# Reading an antibody interface on thioredoxin, edit by edit

Thioredoxin is a small redox protein that uses a pair of cysteines to reduce disulfide bonds in other proteins. Our target is a bacterial one, and our binder is an antibody Fv with a heavy and a light chain.

Target sequence: MNKSFEDLIRESEQPVLVDFWAEWCGACRMMYPVIRQIAATYKGRLITIKINVDRKPVIATQYQIAGIPTVMLFHRGKVMMRLSGVRSFDALRRELEKHLPLSSV

Starting binder: VH: QVQLVQSGAEVKKPGASVKLSCKASGYTVTSGVDHWVRQAPGQSLEWLGWITMDYDKTQYSQKFQDRVTITRDTSARTSYMELSSLRSGDTAVYFCARREPDDPDNTIAYWGKGTLVTVSS VL: DIQMTQSPDSLAVSLGERATINCKSSQSLSLEDTGMNDLAWYQQKPGQPPKVLIYWGSNRASGVPDRFSASGSGTDFTLTISSLQAADVAVYYCHQDLTHPPTFGQGTKVEIK

Structure prediction before any mutation:
């Protein structure tokens, strides 16, 4: 998958959940199992990716990422959700359900 | 199997500098974060700073920021810690500890065996 | 800076008996509504580097025996060795890296009575 980030969030039929992180971020490490559980739970309804803010500083600046972890949900090029700080699986799931399309089957 | 191999013991006089190295061996990943931590005889562990191994980001302890410099050689998988203006209170074992990127358990750092630095007049 | 205060400073326990070490942080180590705490426990034997025993407040690291357990939340944490063995003679440290600088407790020396 060699699409640019911009192409992915604009063109994807599924919403895209983005985890903004860096290696030095202790709280980001605690978010990792939550994001993995979300990805497994929403397989086929959601694309989940990680953006390292130090390796992709232009993207981090574009979306004004001031602190990490930050989780953003994109759909059809629009920002649907932004959450700063660590969230439990249940809390993140509740926020996602406000914005995800209804399951077709 | 990952091992962090640290440079040998050093004896220094007050006012000198010391530069210690920490090389990851048995390991092909060039990313991650190296922490440097010291332990004076009979004392607790004291954090000095960290460096990202494949790009230039550092953070230093406020206590040591005027005297400590941490650098890296990514291709050699080696970090370096230099402490200047040494004094007898800097006598300690200096450890490096490496944290993996994307570790599923998100906690385990590899530790070197430590390098003793002795500062005496 | 988050201060980490351990008690006791030293502890003598008979073989096979329970050892209990406490750690108190100057600020909460809880991560909002997650139930997780950014608290680790390390064991250090003479002449060796520290070894992680417990991460995220209560999870045993790989290869750590079942006799080690940990509990607590917020600012108050406990490490328990349910049946002390000779190999457990060491200094134990609690550690946080929720905020920088990462900090360690002053250590608790565990000895055989």
């Amino acid at each position: 998958m060699n699409k640019s980030f911009e192409d992915l969030i604009r063109e994807s039929e599924q919403p895209v959940l983005v985890d903004f992180w860096a290696e030095w971020c202790g709280a980001c490490r605690m978010m990792y199992p939550v994001i993995r559980q979300i990805a497994a739970t929403y397989k086929g309804r959601l694309i989940t990716i990680k953006i390292n803010v130090d390796r992709k500083p232009v993207i981090a600046t574009q979306y004004q990422i001031a602190g990490i972890p930050t989780v953003m949900l994109f759909h059809r090029g629009k920002v649907m959700m932004r959450l700063s700080g660590v969230r439990s699986f249940d809390a993140l799931r509740r926020e996602l359900e406000k914005h995800l399309p209804l399951s077709s089957v | 199997q990952v091992q962090l191999v640290q440079s040998g013991a050093e004896v220094k006089k007050p006012g000198a500098s010391v530069k210690l190295s920490c090389k990851a061996s048995g390991y092909t990943v060039t990313s991650g974060v190296d922490h440097w931590v010291r332990q004076a005889p009979g004392q607790s562990l004291e954090w000095l700073g960290w460096i990202t191994m494949d790009y230039d980001k550092t953070q230093y302890s406020q206590k040591f920021q005027d005297r400590v410099t941490i650098t890296r050689d990514t291709s050699a998988r080696t970090s370096y810690m230099e402490l200047s203006s040494l004094r007898s209170g800097d006598t300690a074992v200096y450890f490096c500890a490496r944290r993996e990127p994307d570790d599923p358990d998100n906690t385990i750092a590899y530790w070197g065996k430590g390098t003793l630095v002795t500062v005496s007049s | 800076d988050i201060q980490m205060t351990q008690s006791p400073d030293s502890l003598a326990v008979s073989l096979g008996e329970r050892a209990t070490i406490n750690c108190k942080s100057s600020q909460s180590l809880s991560l909002e509504d997650t139930g997780m705490n950014d608290l680790a426990w390390y064991q250090q034997k003479p002449g060796q580097p520290p070894k992680v025993l417990i991460y995220w407040g209560s999870n045993r690291a790989s290869g750590v025996p079942d006799r080690f357990s940990a509990s607590g939340s917020g600012t108050d944490f406990t490490l328990t060795i349910s049946s002390l063995q000779a190999a457990d003679v060491a200094v134990y440290y609690c550690h946080q890296d929720l905020t920088h600088p990462p900090t360690f407790g002053q250590g608790t020396k565990v000895e055989i009575k």

Numbering runs sequentially along each chain, with no antibody scheme. Binder residues are marked heavy or light, and the rest belong to the target.

The site spans the E23–W24 loop, a helical stretch from G26 to R36, a charged patch at D54 and R55, and the V86–S88 loop. At the start, the heavy chain covers E23, W24 and the charged patch, the light chain covers M30, V86 and S88, and both reach R29.

All structures and binding outcomes here are computed, not measured. Each design is compared with the reference, the best design up to that point.

## Design 1

Q: Does light E32G compromise recognition of the target?

A: No, predicted recognition improves. This CDR-L1 position only grazes V86, before and after, but its neighbours gain contacts. Light L31 now packs against A27, and light D33 adds packing and another hydrogen bond to S88. Glycine's flexibility may let the loop settle closer. This becomes the reference.

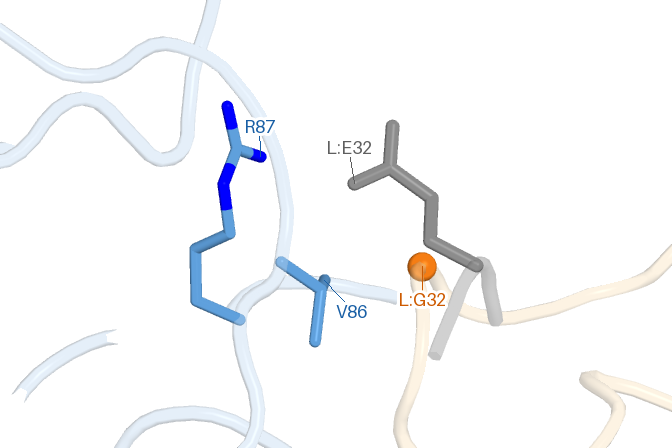
Light E32G near target V86 and R87, with the old side chain gray, the new one orange and target residues blue. The close-ups each come from a single predicted structure, whose polar contacts are dashed; the text goes by what most predictions agree on, which may be fewer bonds.

## Design 2

Q: With light L31M and light D33T, would the binder hold the target more firmly?

A: No, far less firmly, the prediction says. In the reference, light L31 rests on A27, M30 and V86, while light D33 hydrogen-bonds to S88. The variant has no reliable pose, so its contacts are unknown, and we cannot tell which edit is responsible. Both are dropped.

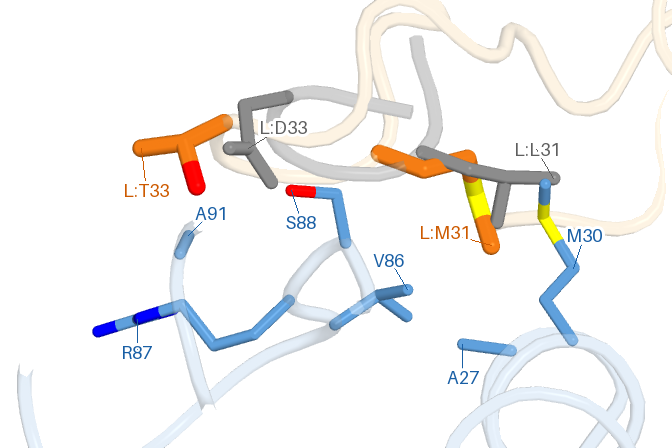
Light L31M and D33T, with target A27, M30, V86 and S88 among the residues drawn.

## Design 3

Q: How does light G32Q alter the way the binder recognises the target?

A: Predicted recognition worsens. Glutamine only brushes V86. Light T34 picks up V86 and R87, but the A27 and S88 contacts that arrived with glycine disappear. Neutral glutamine and acidic glutamate both trail glycine, suggesting that size or backbone freedom matters more than charge. Glycine stays.

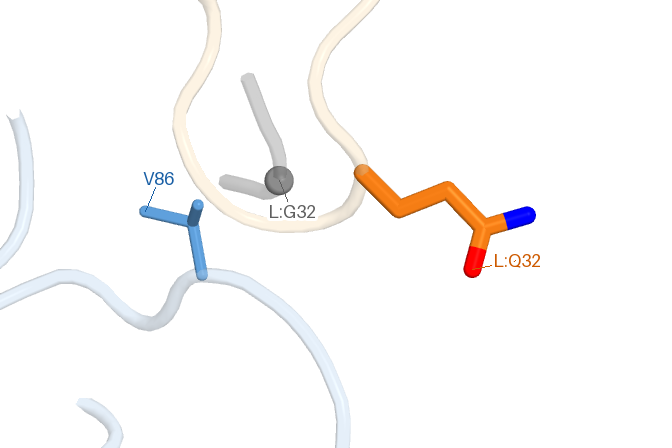
Light G32Q beside target V86.

## Design 4

Q: Does heavy P101F compromise recognition?

A: No, predicted recognition is about the same. In CDR-H3, proline lies against W21 and E23. Phenylalanine keeps W21 and exchanges E23 for C28 and R29, while heavy V33 gains W24. The extra contact brings no clear benefit, and the reference keeps proline.

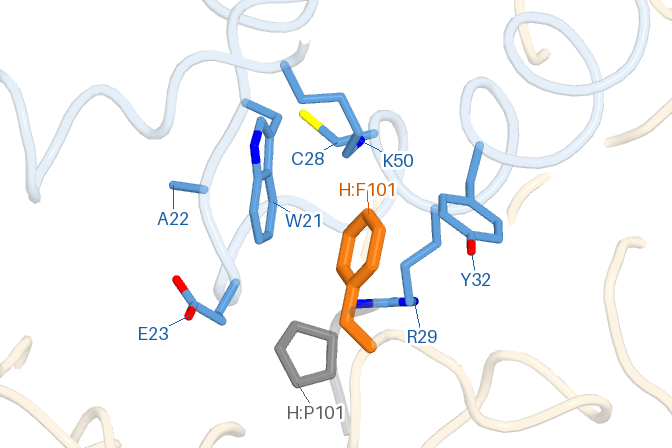
Heavy P101F among target residues including W21, E23, C28 and R29.

## Design 5

Q: Would light D33W give a firmer hold?

A: No, the predicted hold is far weaker, and no trustworthy pose emerges. This time the position changes alone. Aspartate hydrogen-bonds to S88, including its backbone, and a bulky indole probably cannot reproduce that close polar fit. Aspartate stays.

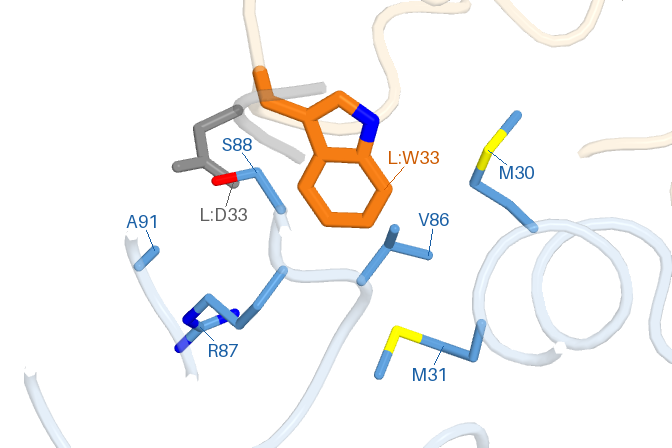
Light D33W laid onto the earlier design's pose, near target V86, R87 and S88.

## Design 6

Q: How do heavy V33L and heavy D102E alter recognition?

A: Predicted recognition improves. In CDR-H1, valine touches E23, whereas leucine also reaches W24. In CDR-H3, aspartate merely skims W21, Y32 and K50, whereas glutamate packs against W21. Each side chain grows by one carbon and finds a tryptophan, which plausibly helps, though their shares cannot be separated. Both enter the reference.

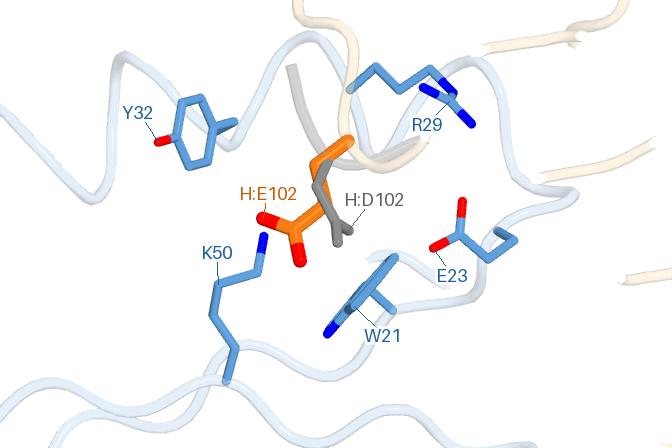
Heavy D102E with target W21, E23, R29, Y32 and K50.

## Design 7

Q: Does heavy W50V compromise recognition?

A: No, the prediction is essentially unaffected. This CDR-H2 tryptophan packs against W24, and valine makes no lasting contact. Heavy Y55 also loses its hydrogen bond to D54. The contacts do not explain why these losses cost so little. With nothing gained, the reference keeps tryptophan.

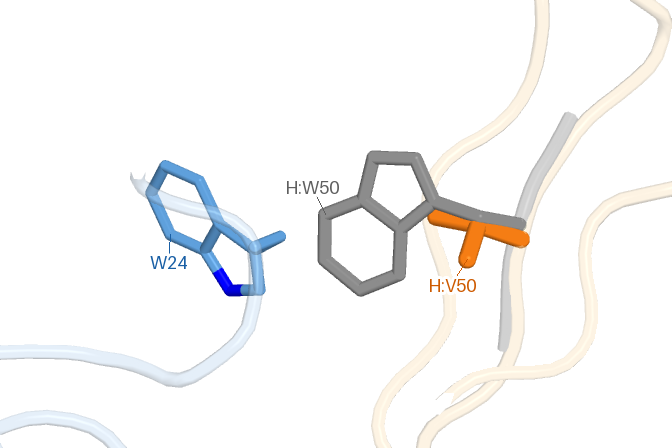
Heavy W50V beside target W24.

## Design 8

Q: With heavy L33Y, would the binder hold on more firmly?

A: No, it is predicted to hold less firmly. Tyrosine still packs on E23 and adds hydrogen bonds to the E23 backbone and to R29, but it gives up leucine's contact with W24. Nonpolar packing on that ring may be worth more than polar bonds that compete with water. Leucine stays.

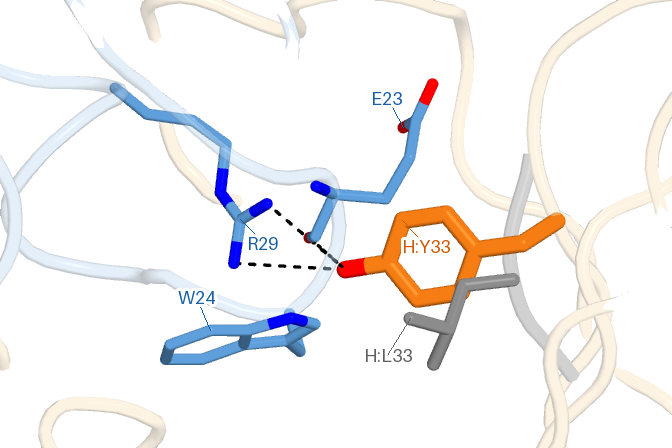
Heavy L33Y with target E23, W24 and R29.

## Design 9

Q: How do heavy R99S and light H100Y alter recognition?

A: Predicted recognition worsens sharply. Heavy R99, in CDR-H3, packs against R29 despite their shared charge, and serine loses that contact. In CDR-L3, histidine packs on W24, which tyrosine hardly reaches here. Heavy P101 gains W21, while heavy E102 loses it and light D33 stops packing on S88. Either edit could be at fault, and neither is kept.

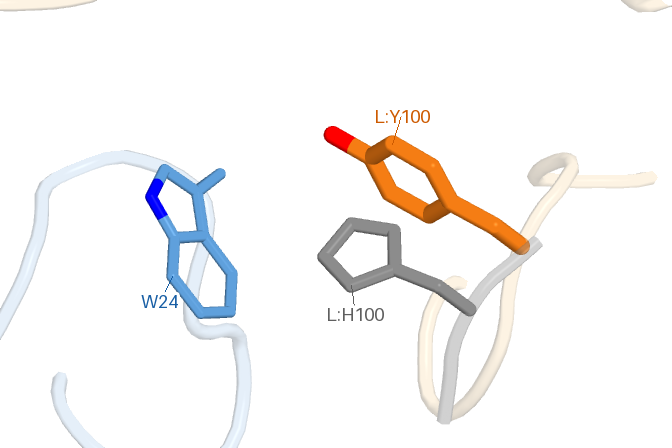
Light H100Y beside target W24.

## Design 10

Q: Do heavy S31E and heavy E100V compromise recognition?

A: No, predicted recognition improves. In CDR-H1, serine has no stable contact, and glutamate just reaches R55. In CDR-H3, the change to valine removes a backbone hydrogen bond to R29. Heavy E102 also loses its packing on W21, and heavy N106 its packing on R29.

An acid near R55 may offer some attraction, but the contacts, mostly losses, do not explain the gain. Both edits join the reference.

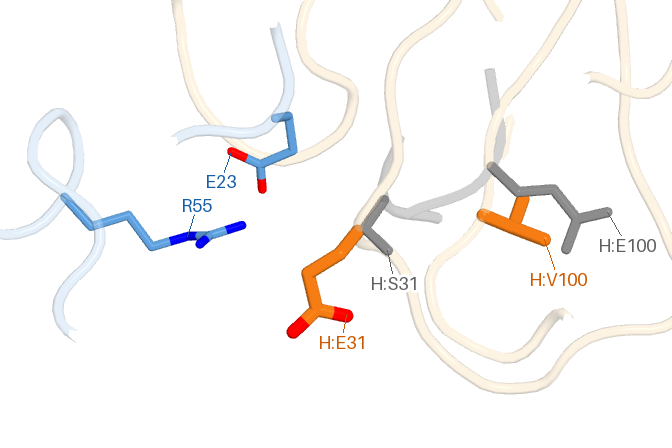
Heavy S31E and E100V, with target E23 and R55.

## Design 11

Q: Would heavy P101F with light H100Y give a firmer hold?

A: No, the computed hold is far weaker. Heavy P101 has no steady contact in this reference, and phenylalanine only grazes W21. Light Y100 keeps histidine's hydrogen bond to the W24 backbone and adds packing on that residue.

Further off, light T34 trades M30 for V86 and R87, and light D33 loses its packing on S88. That shift in CDR-L1 may outweigh the local gain. Both edits are dropped.

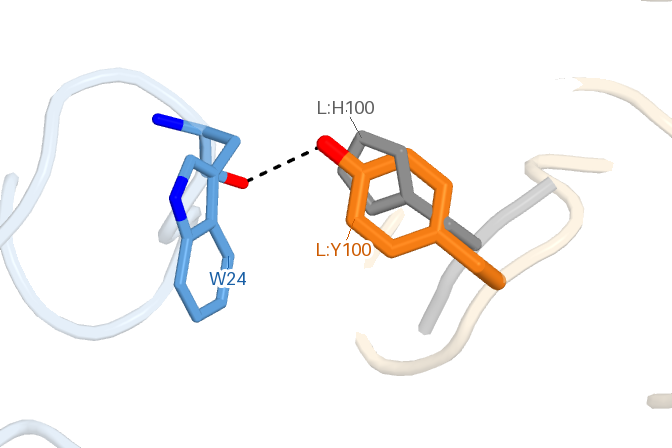
Light H100Y next to target W24.

## Design 12

Q: How do light D38L and light H100Y alter recognition?

A: Predicted recognition worsens. In CDR-L1, aspartate skims G26 and A27, while leucine packs against G26 and M30. Tyrosine again adds packing on W24, and light T34 gains V86 and R87. However, light D33 loses both its hydrogen bonds and its packing with S88, a plausible cost. The reference stands.

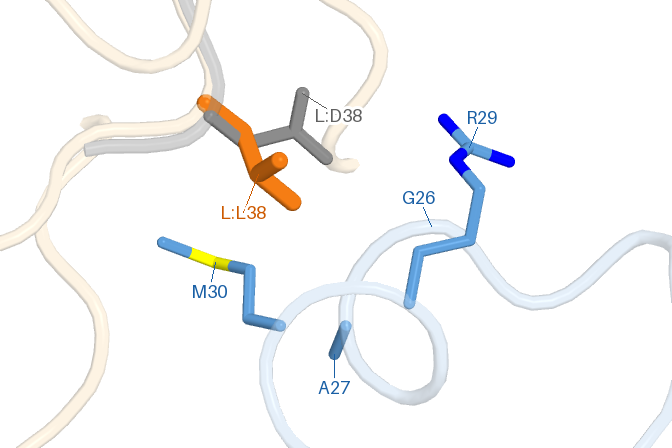
Light D38L facing target G26, A27, R29 and M30.

## Design 13

Q: Do heavy R99G and light L31V compromise recognition?

A: Yes, severely, according to the prediction. Glycine abandons arginine's contact with R29, while valine keeps leucine's partners A27, M30 and V86. Light T34 moves from M30 to V86, light D38 gains M30, and light D33 loses packing and one hydrogen bond at S88. Removing the arginine is a suspect, as in design 9, but is not isolated. Neither edit is kept.

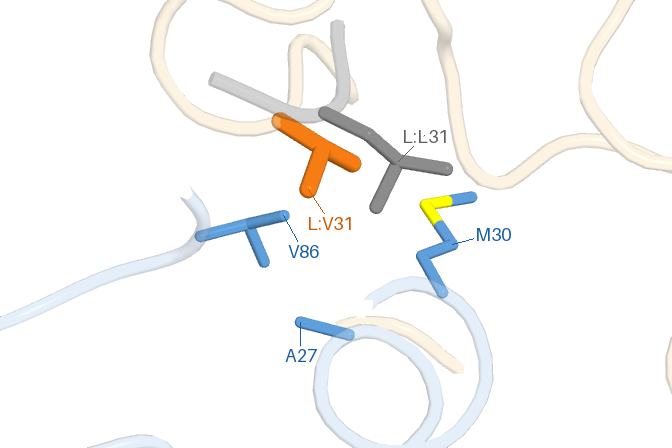
Light L31V against target A27, M30 and V86.

## Design 14

Q: With light M36K and light H100Y, would the binder hold on more firmly?

A: Yes, more firmly in the prediction. In CDR-L1, lysine packs on M30 as methionine did, presumably through its hydrocarbon stem. Tyrosine keeps the W24 backbone bond and adds packing. Heavy Y55 loses its hydrogen bond to D54.

Unlike the three earlier designs with this tyrosine, this one leaves the S88 contacts intact, which may be the difference. Neither edit is tested alone, so the credit belongs to the pair, and both enter the reference.

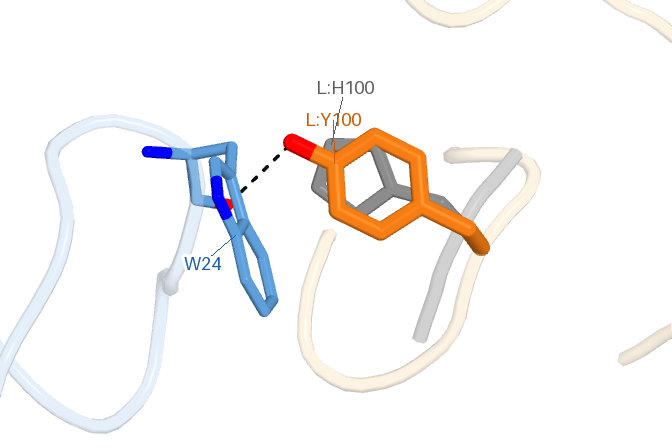
Light H100Y alongside target W24.

## Design 15

Q: How do heavy D105T and light D38L alter recognition?

A: Predicted recognition worsens greatly. Heavy D105, in CDR-H3, forms a salt bridge with R36, and threonine makes no steady contact. At light 38, leucine packs on G26, replacing aspartate's glancing contacts with G26, A27 and R29. Hydrogen bonds appear from heavy Y55 to D54 and heavy N106 to R29, but do not compensate. Removing two acids near target arginines is probably costly. Both edits are dropped.

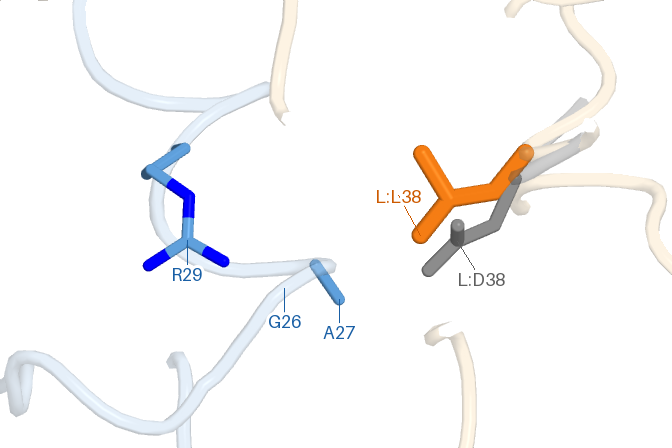
Light D38L near target G26, A27 and R29.

## Design 16

Q: Does heavy R99D compromise recognition?

A: Yes, predicted recognition suffers. Aspartate replaces a like-charge contact with a salt bridge to R29, which looks attractive on paper. But arginines can pack together, and light D97 already supplies R29 with an acid. Serine, glycine and aspartate all lack arginine's reach, so its packing may matter more than its charge. Arginine stays.

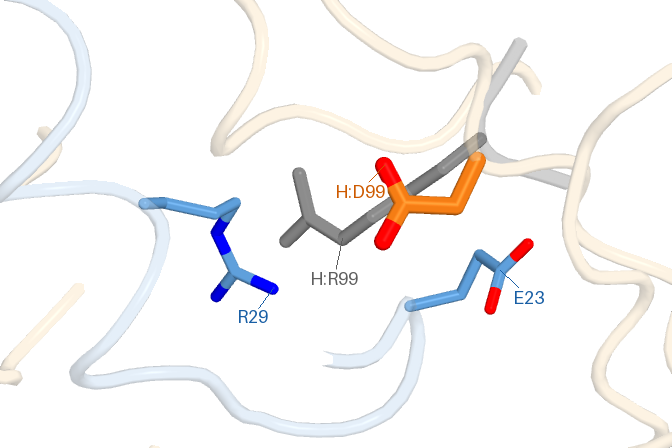
Heavy R99D with target E23 and R29.

## What this target wants

The best design overall is design 14, predicted to bind far better than the start, with a confidently modelled interface. It carries heavy S31E, V33L, E100V and D102E, plus light E32G, M36K and H100Y.

Final binder: VH: QVQLVQSGAEVKKPGASVKLSCKASGYTVTEGLDHWVRQAPGQSLEWLGWITMDYDKTQYSQKFQDRVTITRDTSARTSYMELSSLRSGDTAVYFCARRVPEDPDNTIAYWGKGTLVTVSS VL: DIQMTQSPDSLAVSLGERATINCKSSQSLSLGDTGKNDLAWYQQKPGQPPKVLIYWGSNRASGVPDRFSASGSGTDFTLTISSLQAADVAVYYCHQDLTYPPTFGQGTKVEIK

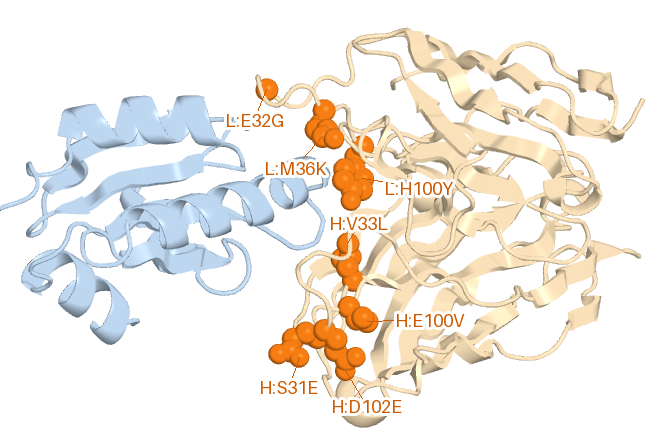
The final complex, with the target pale blue, the binder pale orange and side chains that differ from the start as orange spheres.

Along CDR-L1, the predictions favor a small acid at light 33 to bond with S88, and glycine just before it. Light L31 provides nonpolar cover for A27, M30 and V86, while light T34, K36 and W56 gather around M30.

At W24, they favor leucine at heavy 33 and, when paired with light K36, tyrosine at light 100. Heavy W50 also packs there but appears replaceable.

At R29, they favor the long arginine at heavy 99, alongside the salt bridge from light D97. Heavy D105 pairs with R36 and looks worth keeping. Heavy D54 and K57 bridge to R55 and D54 respectively, and heavy Y55 bonds to E23, though no design edits these three.

The predictions disfavor long side chains at light 32, tryptophan at light 33, tyrosine at heavy 33 and shortening heavy R99. Both designs with leucine at light 38 also fare worse. Above all, they disfavor gaining a local contact at the expense of the hold on S88.